# Side-chain swaps in an antibody Fv against an Asp23/Gls24 family protein

The target was an Asp23/Gls24 family envelope stress response protein from Actinomycetota.

Target sequence (residues cited without a prefix): MSEQIEIDGTTLSPAVLEKIVSVAATGIDGVSALGGAGIAGLVQKAGRHEIDVALDESGGIVVTIHIQVTYGRPIRDIAADVRCAVSDAITGQVGRPVSAVDIFVDAISFDE

Starting Fv (heavy chain H: and light chain L:, each numbered sequentially): VH: EVQLVQSGAEVKKPGESLKISCKGSGYTFIDNFIGWVRQMPGKGLEWMGIINLNDSKARYSPSFQGQVTISADKSISTAYLQWSSLKASDTAMYYCARWDYLENTLVFWGQGTLVTVSS VL: DIVMTQSPDSLAVSLGERATINCKSSQSSRYKEDSKPEVAWYQQKPGQPPKLLIYWADTLLSGVPDRFSGSGSGTDFTLTISSLQAEDVAVYYCQQNLNGPYTFGQGTKVEIK

The predicted pose of the binder on its target:
Amino acid sequence: MSEQIEIDGTTLSPAVLEKIVSVAATGIDGVSALGGAGIAGLVQKAGRHEIDVALDESGGIVVTIHIQVTYGRPIRDIAADVRCAVSDAITGQVGRPVSAVDIFVDAISFDE
Amino acid sequence: EVQLVQSGAEVKKPGESLKISCKGSGYTFIDNFIGWVRQMPGKGLEWMGIINLNDSKARYSPSFQGQVTISADKSISTAYLQWSSLKASDTAMYYCARWDYLENTLVFWGQGTLVTVSS
Amino acid sequence: DIVMTQSPDSLAVSLGERATINCKSSQSSRYKEDSKPEVAWYQQKPGQPPKLLIYWADTLLSGVPDRFSGSGSGTDFTLTISSLQAEDVAVYYCQQNLNGPYTFGQGTKVEIK
């Protein structure tokens, strides 16, 4: 994510915003990793971010996130948990409304 | 279109080995999982286990752990179910099925492989 | 393992009449309180492999006739065929798919009376 977000005179860097999202998402049971498949991840695109944080026209935050999920876990519920955790983290730490959390499931694996 | 084609019926004697196959046509990087289900004559369905064709990792139902081997050959989109020493009680119909991640269920099923083990 | 117990074991129903099959799980079928139940129903006609009818307890797979419906929450689930047709003669299985290993009910045979 390349956008900067200003909160009460403070500018939050893209790296800080992406870290907030990353911590929230990876804390959810059923999310095994961010981004592409394990070994297949050898062809992961250079410079591709697993997380994008942007502002919409109303000033709300739009998050795009790529995750890997655990086999047999209900993906709809995992996605809902990720949405809630990311929304709560952004609201609590950034102080802006969240307009969307767009989740892409890139891979599925067994628990290790 | 997703199709699962299983190997033909087998007639074996106790103590013999056997490997049956399930060849799939399918696409995706995301979900390439094949499960195995046993149905003994006149009985219900029993979950045996599942394999991820992408990495050949398998998980077994406790009742079948150590009783069979589930394996795969990704290059030909094929899963295998294998016995090192068959018993008469292994006589059953064996189905493979493709797991679908969206519904978390077994949507596509093979035609079944009848295995008969008798002296 | 989660045990799925079906009732009745067999059921004879006149054409056009309602058939009701019950399934009880030994534990909750929900990942979370507000999650859909991870319960599926399969139909197996004589000489054929099983066919998925319903997932999440009440959601029909595309292409399944709307005379089939599912309901239930907690541990008690029901498959209903509102108006039995000749082609519905089959064995029906419930399955939990929340906690590995997946487990099936013992099956309910539906016949025409």

Nothing was measured; all structures and effects on binding were computed predictions.

## Step 1. L:Glu38→Asp

L:Glu38, in CDR-L1, rested against the target's Pro74, close to the like charge of Asp77. The swap was predicted to be strongly affinity-reducing, and the starting design remained the parent. The variant could not be placed reliably on the target. The shorter side chain may have given up the Pro74 contact with nothing to compensate in this parent.

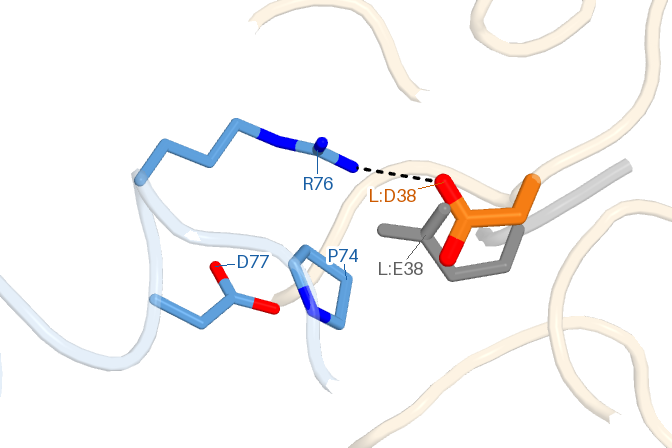
L:Glu38→Asp near Pro74, Arg76 and Asp77, with the old side chain gray, the new one orange and target residues blue. Here and below, any dashes link polar atoms that lie close in one sampled model; the text goes by what most predictions agree on, which may be fewer bonds.

## Step 2. H:Leu102→Gln + L:Glu38→Asp

The same swap beside Pro74 was paired with one at H:Leu102, a CDR-H3 residue without lasting target contact. The modelled grip loosened greatly, and the pair was discarded. No dependable binding geometry emerged to show what either new residue did.

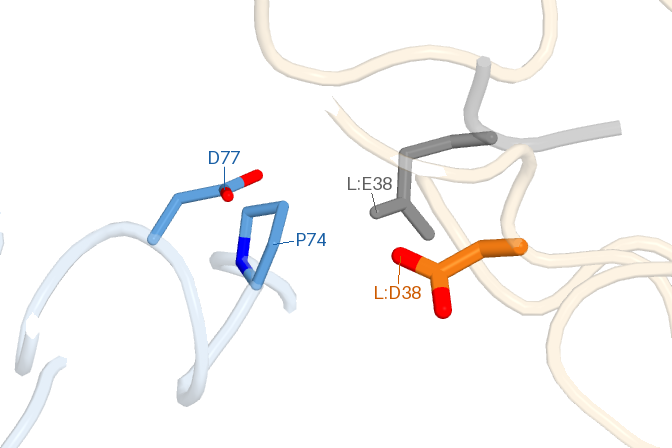
L:Glu38→Asp with target Pro74 and Asp77.

## Step 3. H:Leu102→Gln

H:Leu102, which did not consistently touch the target, was next swapped alone. Binding dropped sharply, per the model, and the parent was kept. The complex was again too uncertain to interpret, although leucine may have helped to shape CDR-H3 in a way that polar glutamine could not.

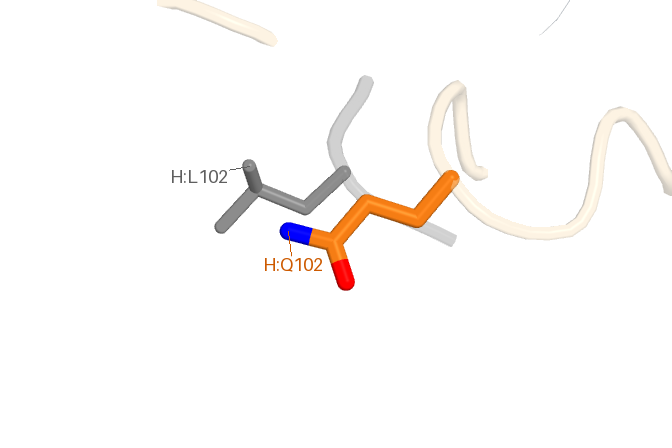
H:Leu102→Gln, with no target residue near enough to be drawn.

## Step 4. H:Thr105→Ile + L:Glu38→Asp

H:Thr105 in CDR-H3 had no regular target partner, while L:Glu38 lay against Pro74. When both swaps were applied, predicted binding went far down, and neither was retained. With no trustworthy placement of the Fv, and a large loss already seen for L:Glu38→Asp alone, the isoleucine's effect remained unknown.

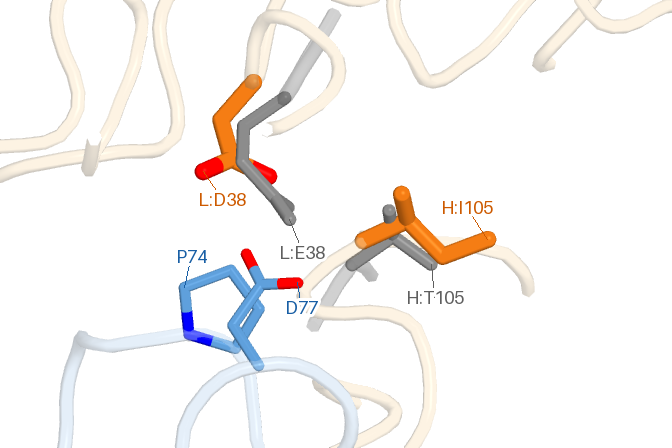
H:Thr105→Ile + L:Glu38→Asp with target Pro74 and Asp77.

## Step 5. H:Phe29→Ser + L:Pro101→Glu

Neither H:Phe29 in CDR-H1 nor L:Pro101 in CDR-L3 made a persistent target contact. With these swaps, predicted binding improved, and the variant became the parent.

The new residues made no lasting contacts either. Elsewhere, L:Tyr31 lost its packing against Asp77 and L:Tyr102 its hydrogen bond to Tyr71, so the contacts did not explain the gain. Replacing a bulky ring or a rigid proline may have let the loops settle differently, but neither swap was tested alone.

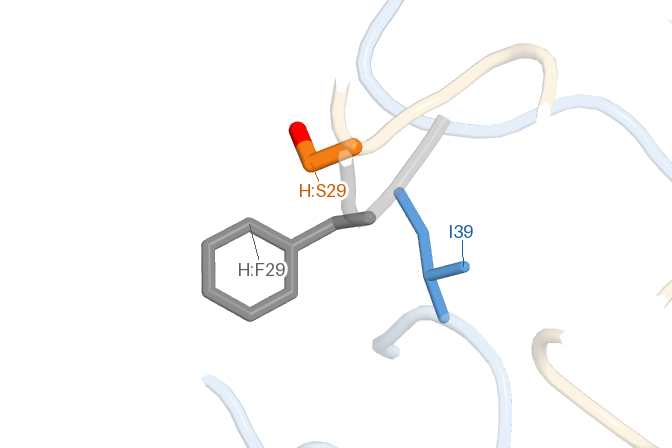
H:Phe29→Ser with target Ile39.

## Step 6. H:Glu103→Leu

H:Glu103 sat in CDR-H3 without a stable partner on the target. The change increased the Fv's computed affinity and was carried forward into a new parent.

Leucine likewise had no steady contact. However, H:Ile30 gained packing against Ala107, L:Tyr31 returned to Asp77 while losing its hydrogen bond to the target's Asp29, and the L:Gly100 backbone formed a hydrogen bond to Tyr71. The benefit was probably indirect, perhaps from a shift in the loop or the removal of negative charge near a site rich in acidic residues.

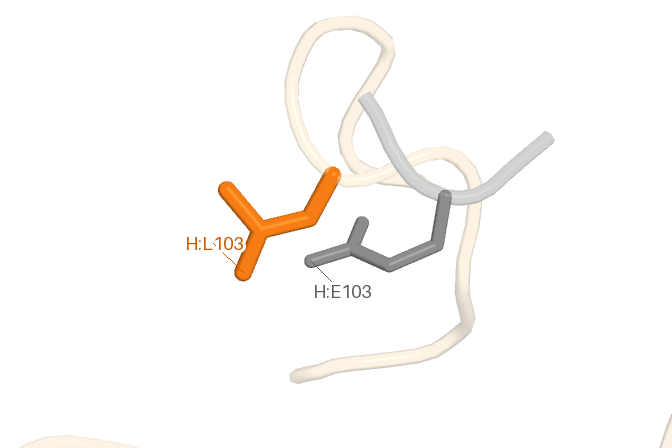
H:Glu103→Leu, with no target residue within drawing range.

## Step 7. H:Tyr101→Gly + L:Gly100→Lys

H:Tyr101 in CDR-H3 lay against Ile75 and Ile108, and the backbone of L:Gly100 in CDR-L3 hydrogen-bonded to Tyr71 and the Gly72 backbone. The pair was modelled as a strongly affinity-reducing change and was not kept.

H:Gly101 only grazed the isoleucines, L:Lys100 leaned on Gly72 without the earlier hydrogen bonds, and H:Ile30 left Ala107. Lost hydrophobic cover and lost backbone pairing could each have contributed.

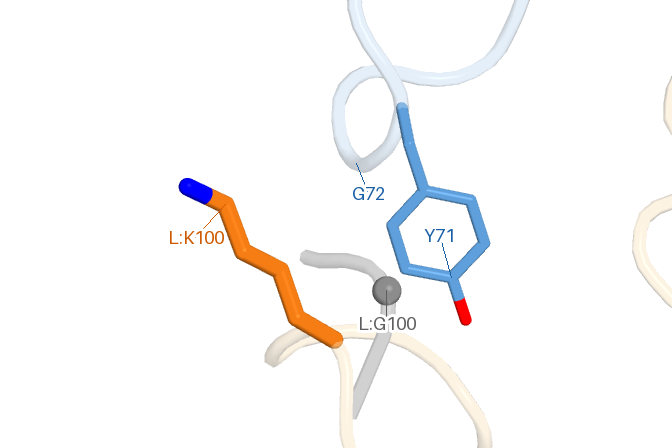
L:Gly100→Lys with target Tyr71 and Gly72.

## Step 8. H:Lys57→Pro + L:Tyr31→His

H:Lys57 in CDR-H2 packed against Phe110. L:Tyr31 in CDR-L1 hydrogen-bonded to Arg73 and rested on both Arg73 and Asp77. The variant's predicted grip loosened, leaving the parent unchanged.

Proline made only glancing contact with Phe110 and Glu112, as did histidine with Arg73 and Asp77. Both replacements probably lacked the reach of the originals, though their shares of the loss could not be separated.

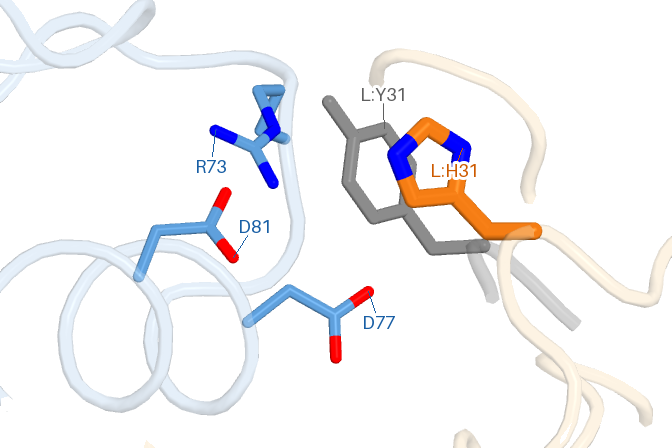
L:Tyr31→His with target Arg73, Asp77 and Asp81.

## Step 9. H:Phe33→Tyr + L:Leu98→Val

H:Phe33 in CDR-H1 nestled among Tyr71, Ile108 and Phe110, whereas L:Leu98 in CDR-L3 merely brushed Gly72, Arg73 and Pro74. When the pair was tried, binding fell steeply in the model, and the parent stood.

H:Tyr33 kept Ile108 and Phe110 and hydrogen-bonded to the backbones of Ile108 and Ser109, but lost Tyr71, which H:Arg59 now touched. H:Asn52 lost its own hydrogen bond to the Ile108 backbone, and L:Val98 skimmed Gly72 and Pro74. The added hydroxyl may have displaced an existing partner and disturbed the aromatic packing, although a cost from valine could not be excluded.

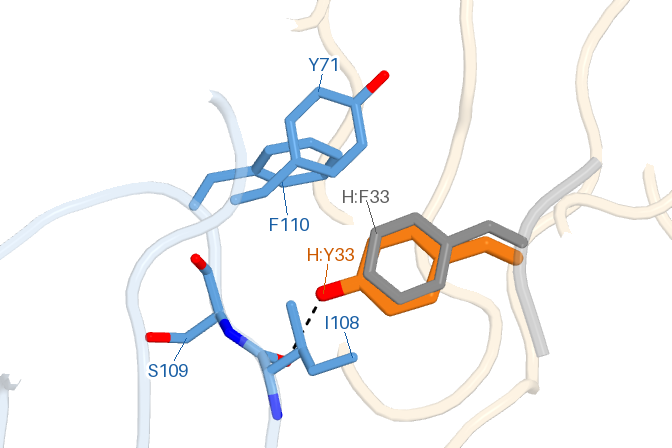
H:Phe33→Tyr with target Tyr71, Ile108, Ser109 and Phe110.

## Step 10. L:Glu38→Asp + L:Leu61→Ala

L:Glu38 still lay on Pro74 near Asp77, and L:Leu61 in CDR-L2 had no sustained target contact. With both swaps applied, expected binding stayed about flat, and the parent was retained.

L:Asp38 formed a salt bridge with Arg76. L:Tyr31 gained Pro74 but lost its Arg73 hydrogen bond and Asp77 packing, while L:Lys36 exchanged packing against Arg76 for a hydrogen bond from its own backbone. These trades may have cancelled out. The contrast with step 1 suggested that tolerance of aspartate depended on the swaps already adopted, on L:Leu61→Ala, or on both.

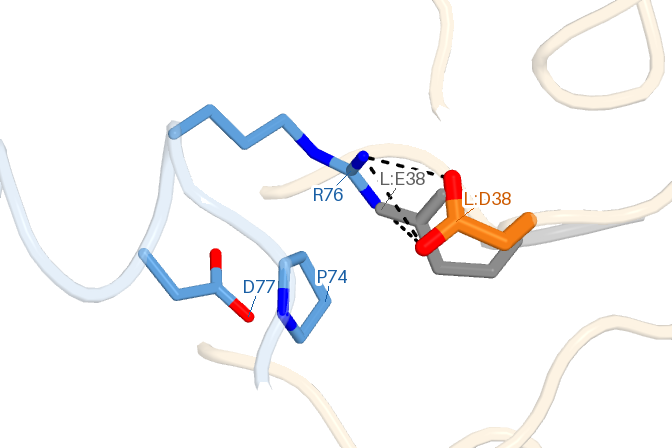
L:Glu38→Asp with target Pro74, Arg76 and Asp77.

## Step 11. H:Phe33→Ile

This swap removed the ring that touched Tyr71, Ile108 and Phe110. With isoleucine in its place, predicted binding weakened, and the parent kept phenylalanine.

H:Ile33 held Ile108 and Phe110 but not Tyr71. New packing of H:Asn52 against Phe110 and H:Tyr101 against Val105 apparently did not compensate. Both replacements tried here lost Tyr71, suggesting that phenylalanine's value lay in spanning the whole patch.

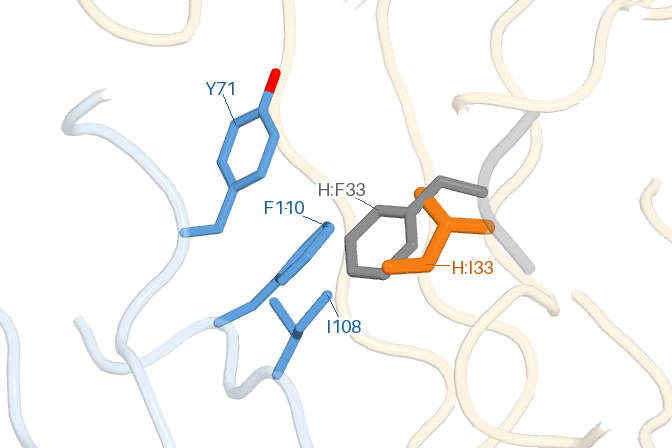
H:Phe33→Ile with target Tyr71, Ile108 and Phe110.

## Step 12. H:Tyr101→Phe + L:Ser35→Asp

H:Tyr101 covered Ile75 and Ile108, and L:Ser35 in CDR-L1 hydrogen-bonded to Asp77. The change left computed affinity essentially unaltered and was not adopted.

Phenylalanine preserved both isoleucine contacts, implying that the ring mattered more than the hydroxyl. L:Asp35 touched Asp77 without the hydrogen bond, bringing like charges together. L:Tyr31 lost its Arg73 hydrogen bond and Asp77 packing, but new contacts from H:Arg59 to Tyr71 and H:Asn104 to Pro74 may have offset these costs.

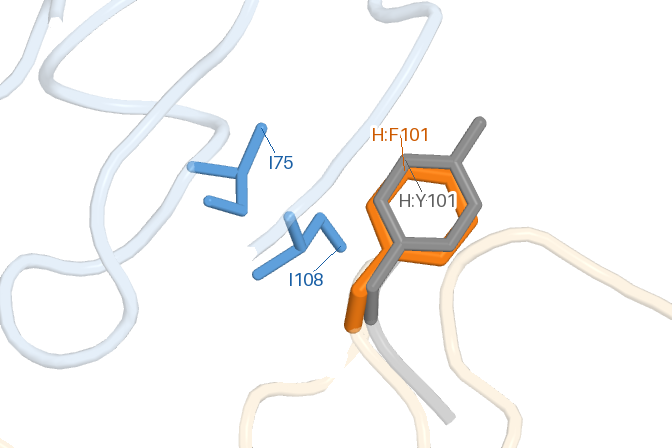
H:Tyr101→Phe with target Ile75 and Ile108.

## Step 13. H:Asn104→Tyr + L:Lys36→Asp

H:Asn104 in CDR-H3 scarcely reached Pro74, and L:Lys36 in CDR-L1 lay along Arg76. In the modelled complex this pair was strongly affinity-reducing, so the parent stayed.

The tyrosine packed against Gly72, Arg73 and Pro74 and hydrogen-bonded to the backbones of the first two. The aspartate formed a salt bridge with Arg76 but sat near Asp77, and L:Lys32 came close to the similarly charged Arg73. H:Ile30 lost Ala107, and L:Tyr31 lost its Arg73 hydrogen bond and Asp77 packing. Repulsion and displaced neighbours plausibly outweighed the added contacts.

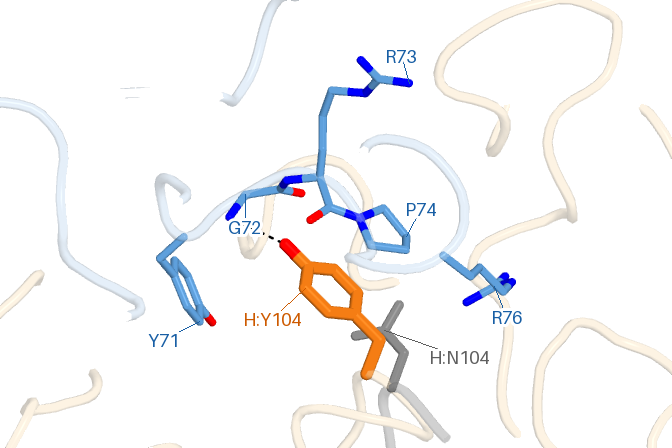
H:Asn104→Tyr with target Tyr71, Gly72, Arg73, Pro74 and Arg76.

## Step 14. L:Gly100→Arg

L:Gly100 hydrogen-bonded through its backbone to Tyr71 and Gly72. The arginine variant's grip was predicted to loosen, and it was set aside.

Arginine reached Asp111 to form a salt bridge, but the backbone hydrogen bonds disappeared, as they had with lysine in step 7. Glycine probably allowed a close approach that these long side chains hindered.

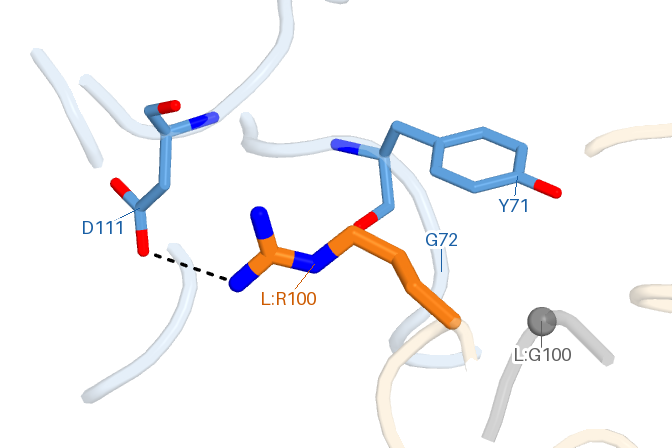
L:Gly100→Arg with target Tyr71, Gly72 and Asp111.

## The resulting design and what the predictions favored

The best design carried H:Phe29→Ser + H:Glu103→Leu + L:Pro101→Glu. It was predicted to bind far better than the start, with moderate confidence in the modelled interface.

Final Fv: VH: EVQLVQSGAEVKKPGESLKISCKGSGYTSIDNFIGWVRQMPGKGLEWMGIINLNDSKARYSPSFQGQVTISADKSISTAYLQWSSLKASDTAMYYCARWDYLLNTLVFWGQGTLVTVSS VL: DIVMTQSPDSLAVSLGERATINCKSSQSSRYKEDSKPEVAWYQQKPGQPPKLLIYWADTLLSGVPDRFSGSGSGTDFTLTISSLQAEDVAVYYCQQNLNGEYTFGQGTKVEIK

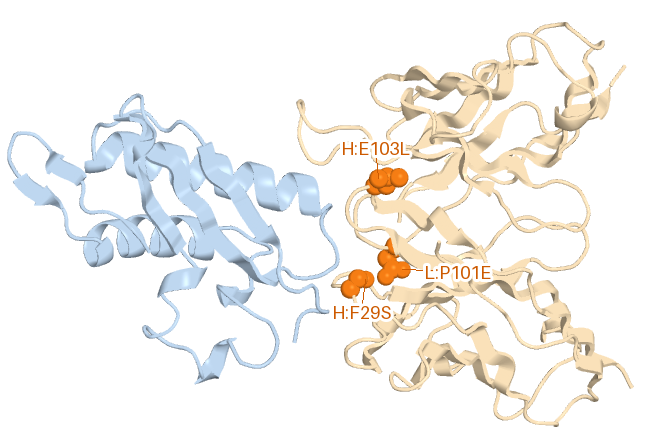
The final complex, with the target pale blue, the Fv pale orange and side chains that differ from the start as orange spheres.

The predictions favored hydrophobic cover over the target's Tyr71, Ile75, Ile108 and Phe110. This came from phenylalanine at H:33, an aromatic ring at H:101, and H:Ile30, H:Ile50 and H:Trp99. The long side chains of H:Lys57 and H:Arg59 lay against Phe110, while H:Asn52 and L:Gly100 hydrogen-bonded to the target backbone.

Along the mixed charges from Arg73 to Asp81, the favored design used L:Tyr31 against Arg73 and Asp77, the L:Ser35 hydroxyl at Asp77 and a salt bridge from L:Lys32 to Asp81. L:Lys36 and L:Trp56 packed against Arg76, and L:Glu38 against Pro74.

The predictions disfavored glutamine at H:102, long basic residues at L:100 and, in the starting background, aspartate at L:38. Variants that traded established contacts for new hydrogen bonds or salt bridges at best broke even. The predicted gains came from loop positions without steady target contact, with the contacting residues left in place.